Mutating a minibinder against a seed plant DM2 domain

The target is a DM2 domain-containing protein from Spermatophyta, possibly a single domain of it: MSRVFGGCRVLMAAAKAEAASPAPEKMKSGLLKPQSISPALKKFVGVPEISRNEAVKKIWEHIKLNQLQDPANKRQIHCDDKLKSILDGRDKVGMFEISGLLASHFPKRK

The binder is a 93-residue helical protein that starts as: EEEEEEEEERERFYDIFENAFYYPEETLNNERVAEIVRRLRRKLRLYLYEGEASPEEIYEALKAEIKRERNGSSDELIDLLRDAYRFFLRQQQ

The site on the target has nonpolar side chains (Leu31, Leu32, Val56, Trp60, Met95 and Phe96) bordered by basic ones (Lys64, Lys74, Arg75 and Arg109). The binder lays helix 1 across it, with helix 2 near target Leu32 and helix 4 over target Phe96. All structures and outcomes here come from computation, not from experiment. Mutations are always in the binder, and each variant is compared with the parent sequence, the best design up to that point.

The first variant is D15L+E26A+D79Q. In helix 1, Asp15 lies against target Leu31 and Ser99, and Glu26 forms a salt bridge with target Lys74; Asp79 in helix 4 grazes target Arg75. Predicted affinity rises, and this becomes the parent sequence. Leu15 keeps the same neighbors, Ala26 settles against target Trp60 and Lys64, and binder Thr27 gains a hydrogen bond to target Gln69, though binder Glu18 and Tyr22 lose hydrogen bonds. Replacing a charge beside target Leu31 with hydrocarbon plausibly helps, but no mutation is tested alone.

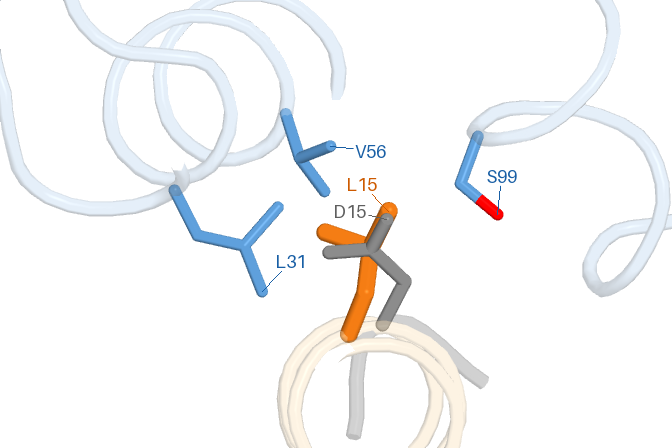
D15L with target Leu31, Val56 and Ser99; in close-ups the old side chain is gray, the new one orange and target residues blue. In every panel, a dashed line is a polar contact in that particular model; the text follows the consensus of the predictions, so the two can differ.

In E11D+Y23E, Glu11 starts with a hydrogen bond to target Ser29 and a salt bridge to Arg109, while Tyr23 rests on target Trp60, Lys74, Arg75 and Met95. Predicted affinity falls sharply, and the binder cannot be placed reliably. Aspartate may be too short to reach its partners, and glutamate cannot replace the ring's broad surface.

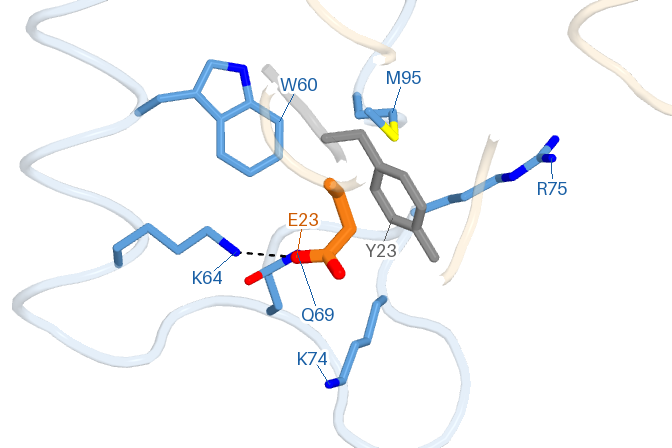
Y23E with target Trp60, Lys64, Gln69, Lys74, Arg75 and Met95.

L15K+A26V alters the leucine beside target Leu31 and the alanine against target Trp60. The result is a steep fall in predicted affinity, with no dependable model of the complex. Lysine brings charge to a nonpolar contact, and branched valine may fit the helix less well than alanine.

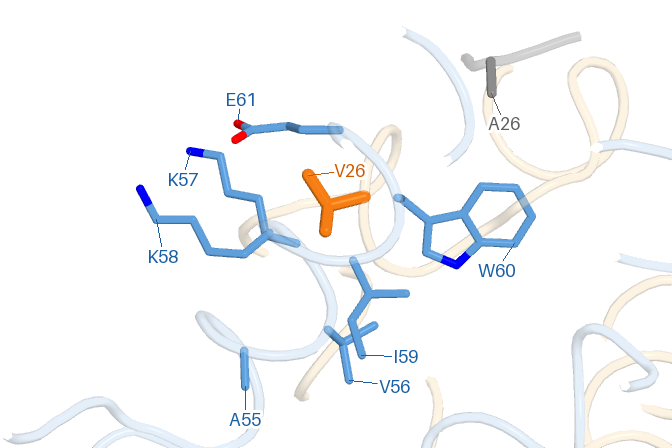
A26V, overlaid on the parent's pose, with target Ala55 through Glu61.

E7Y+Y14F replaces Glu7, which brushes target Lys28, and Tyr14, which leans on target Leu31. Predicted affinity is essentially unchanged, so the parent stays. Tyr7 reaches target Leu31 and Arg109 and hydrogen-bonds to Arg52, while Phe14 meets target Leu32. Added contacts need not bring a net gain.

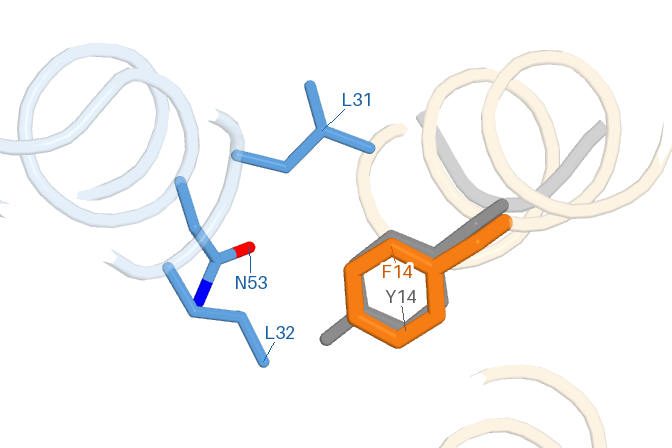
Y14F with target Leu31, Leu32 and Asn53.

N19V+L80F involves two helices. Asn19 touches target Val56 and hydrogen-bonds to Trp60 and the Met95 backbone, while Leu80 contacts the same methionine. Predicted affinity falls heavily, leaving the binding mode uncertain. Valine cannot make the amide's hydrogen bonds, and phenylalanine may crowd helix 4 against the target.

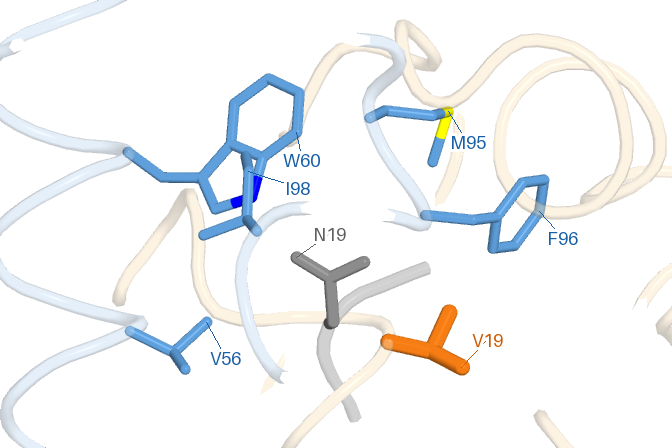
N19V, overlaid on the parent's pose, with target Val56, Trp60, Met95, Phe96 and Ile98.

A20L+Y22W enlarges Ala20, which sits on target Phe96, and Tyr22, which covers target Val56, Lys57 and Trp60. Predicted affinity falls. Leu20 only skims target Met95, and both Trp22 and binder Asn19 lose touch with target Val56. The extra bulk seems to shift the fit, despite some new contacts elsewhere.

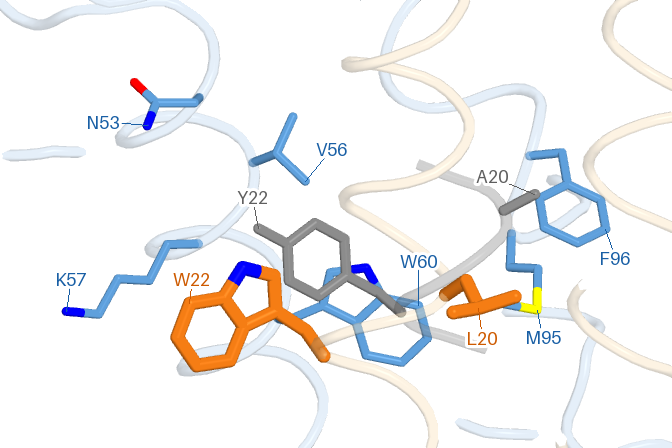
Y22W and A20L with target Asn53, Val56, Lys57, Trp60, Met95 and Phe96.

Y22W+E25M+L80D changes the same tyrosine, along with Glu25, in slight contact with target Lys64, and Leu80, on target Met95. A large fall in predicted affinity follows, and no trustworthy pose emerges. Putting a carboxylate beside methionine is a plausible cause, although the other mutations may contribute.

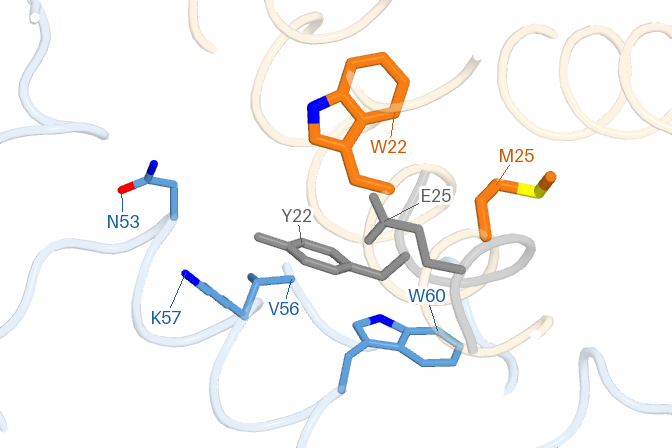
Y22W and E25M, overlaid on the parent's pose, with target Asn53, Val56, Lys57 and Trp60.

E4S+Y49L changes Glu4, a loop residue with no stable target partner, and Tyr49 of helix 2, which rests on target Pro24. Predicted affinity rises, making this the parent sequence. Ser4 also lacks a stable partner, and Leu49 just brushes target Leu32. The contacts do not explain the gain.

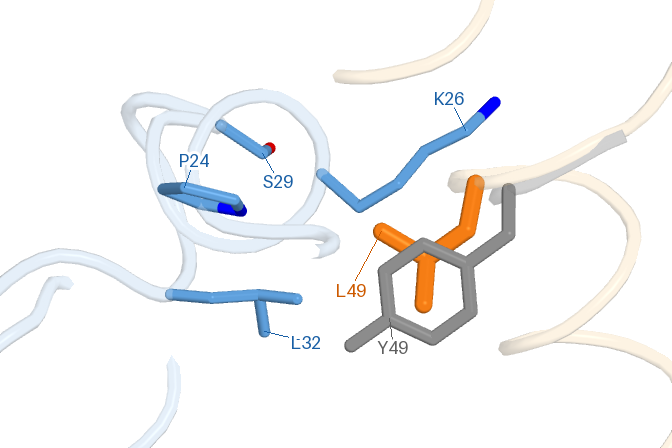
Y49L with target Pro24, Lys26, Ser29 and Leu32.

In E11L+I16L+Y23F, the original Glu11 bonds to target Ser29, the Gly30 backbone and Arg109. Ile16 grazes target Phe96 and Ser99, and Tyr23 lies on target Lys74, Arg75 and Met95. Here predicted affinity falls. Phe23 retains the ring's contacts and Leu16 packs against target Phe96, but Leu11 touches only target Leu31. Losing the glutamate's polar bonds is the likeliest cost.

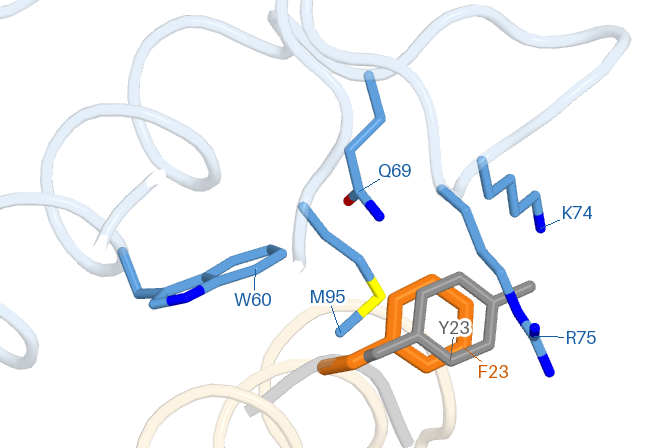
Y23F with target Trp60, Gln69, Lys74, Arg75 and Met95.

E11R+I16M+Y23R replaces those same residues, with the same starting contacts. Predicted affinity falls a long way, and the binder's placement becomes unreliable. Both arginines would face basic target residues, Arg109 at one end and Lys74 and Arg75 at the other, so repulsion is a reasonable explanation.

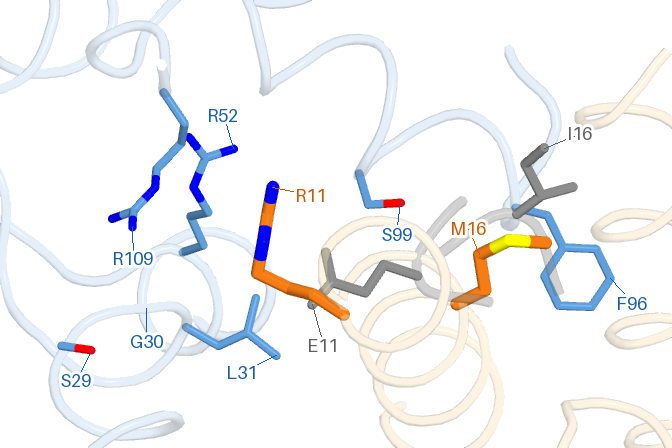
E11R and I16M with target Ser29, Gly30, Leu31, Arg52, Phe96, Ser99 and Arg109.

E8D+L80A shortens Glu8, which lightly touches target Arg109, and Leu80, the partner of target Met95. The outcome is a fall in predicted affinity. Asp8 gains a salt bridge to target Arg109, but Ala80 no longer reaches the methionine, and binder Asn19 loses its hydrogen bond to that residue's backbone. The new charge pair apparently cannot repay these losses.

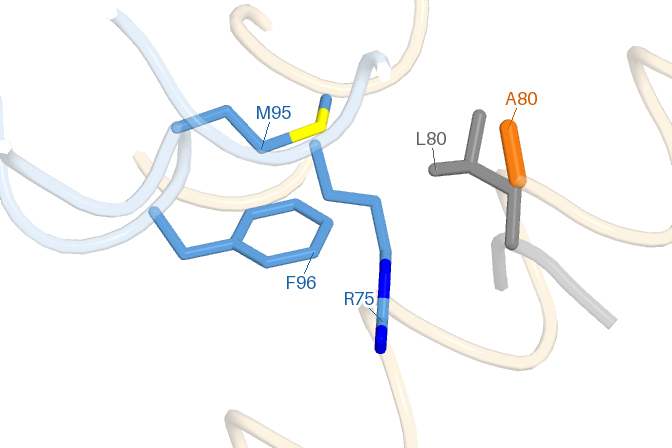
L80A with target Arg75, Met95 and Phe96.

E8R+F87Y again replaces Glu8 near target Arg109, together with Phe87, which lies on target Phe96. Predicted affinity rises, and both mutations enter the parent sequence. Arg8 hydrogen-bonds to the backbone of target Lys110. Tyr87 preserves the ring contact and adds a hydrogen bond to the target Phe96 backbone. Either new bond could account for the gain.

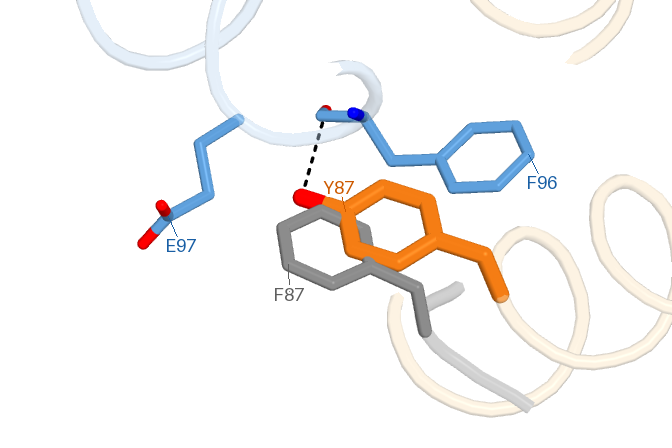
F87Y with target Phe96 and Glu97.

L15E+E18I changes Leu15, now against target Leu31 and Arg52, and Glu18, which has no lasting target contact. Predicted affinity falls markedly. Glu15 lies by target Leu31 and Ser99 without forming a salt bridge, Ile18 skims target Asn53, and binder Asn19 loses its bond to the target Met95 backbone. As with aspartate and lysine, charge at position 15 seems a poor match.

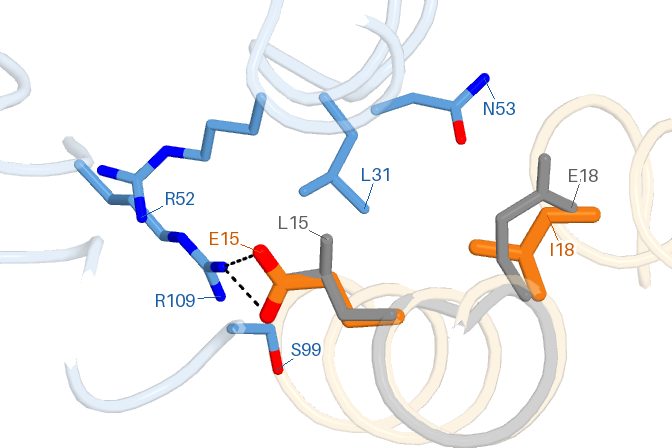
L15E and E18I with target Leu31, Arg52, Asn53, Ser99 and Arg109.

R8Y+L49I+L80D replaces Arg8, bonded to the target Lys110 backbone, Leu49, which grazes target Lys26, Met27 and Leu32, and Leu80, on target Met95. Again predicted affinity falls steeply. Tyr8 lies on target Arg109 without the hydrogen bond, Ile49 has no stable contact, and Asp80 trades the methionine for a salt bridge with target Arg75. That exposed ion pair is probably a poor substitute for nonpolar packing.

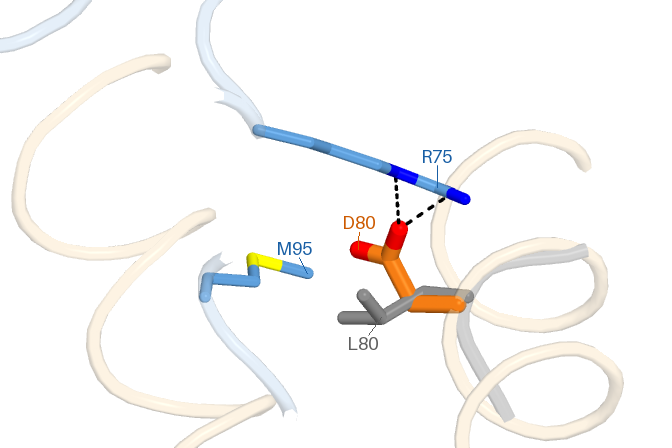
L80D with target Arg75 and Met95, the parent binder overlaid on the variant's pose.

L80E+A84W changes the helix 4 residues that meet target Met95 and Phe96, respectively. Predicted affinity falls far below the parent's, with no credible pose. Glutamate removes the leucine's nonpolar tip, and tryptophan probably overfills the space that alanine occupies.

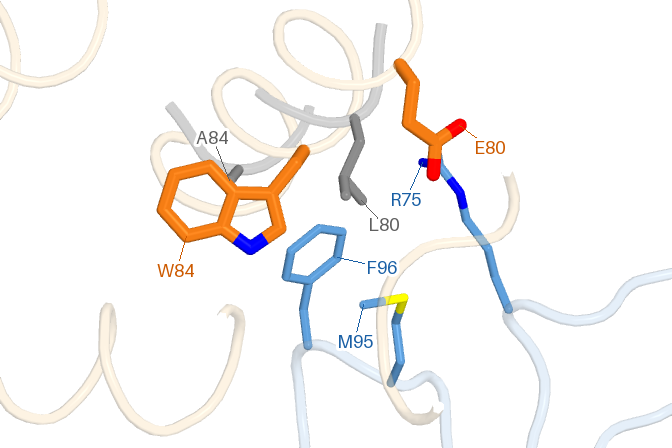
L80E and A84W, overlaid on the parent's pose, with target Arg75, Met95 and Phe96.

E3L+E50P replaces Glu3, a loop residue in a salt bridge with target Arg109, and Glu50 of helix 2, which has no regular target partner. There is a large fall in predicted affinity, and the complex is not modelled with confidence. Leucine cannot keep the salt bridge, and proline may disrupt the binder's own helix.

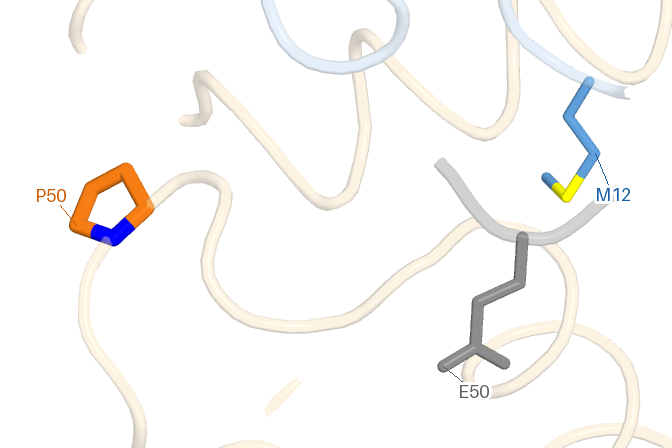
E50P, overlaid on the parent's pose, with target Met12.

The best design carries E4S+E8R+D15L+E26A+Y49L+D79Q+F87Y. Its interface is modelled with confidence, and its predicted affinity is far above that of the starting design. Its sequence is: EEESEEERERERFYLIFENAFYYPEATLNNERVAEIVRRLRRKLRLYLLEGEASPEEIYEALKAEIKRERNGSSDELIQLLRDAYRYFLRQQQ

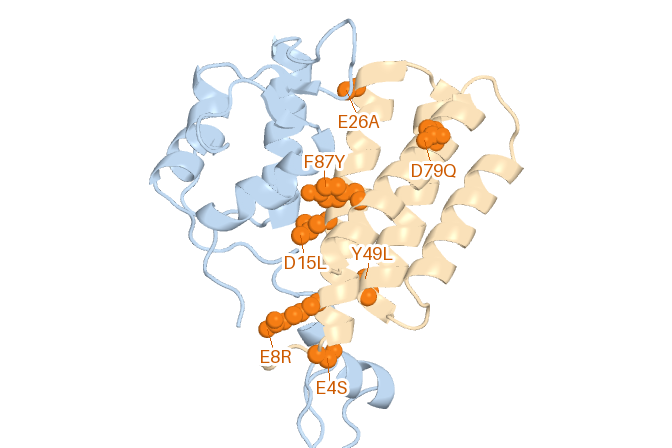
The final complex, with the target pale blue, the binder pale orange and side chains that differ from the start as orange spheres.

Since every variant combines mutations, preferences at single positions remain inferences. Along helix 1, the predictions favor Glu11 facing target Arg109, nonpolar Leu15 on target Leu31, and Asn19 hydrogen-bonded to target Trp60 and the Met95 backbone. They also favor Tyr22 over target Val56, an aromatic ring at position 23 against target Lys74, Arg75 and Met95, and small Ala26 beside target Trp60. In helix 4, they favor Leu80 on target Met95, Ala84 on target Phe96, and Tyr87, whose hydroxyl can reach the target backbone. Binder Asp83 keeps a salt bridge with target Arg75, and Arg8 adds a backbone hydrogen bond at the edge of the site.

The predictions disfavor charge at binder positions 15, 23 and 80, any tested replacement of Glu11, extra bulk at positions 20, 22, 26 and 84, and proline within helix 2. Despite the target's basic rim, they favor keeping the nonpolar packing over trading it for another salt bridge.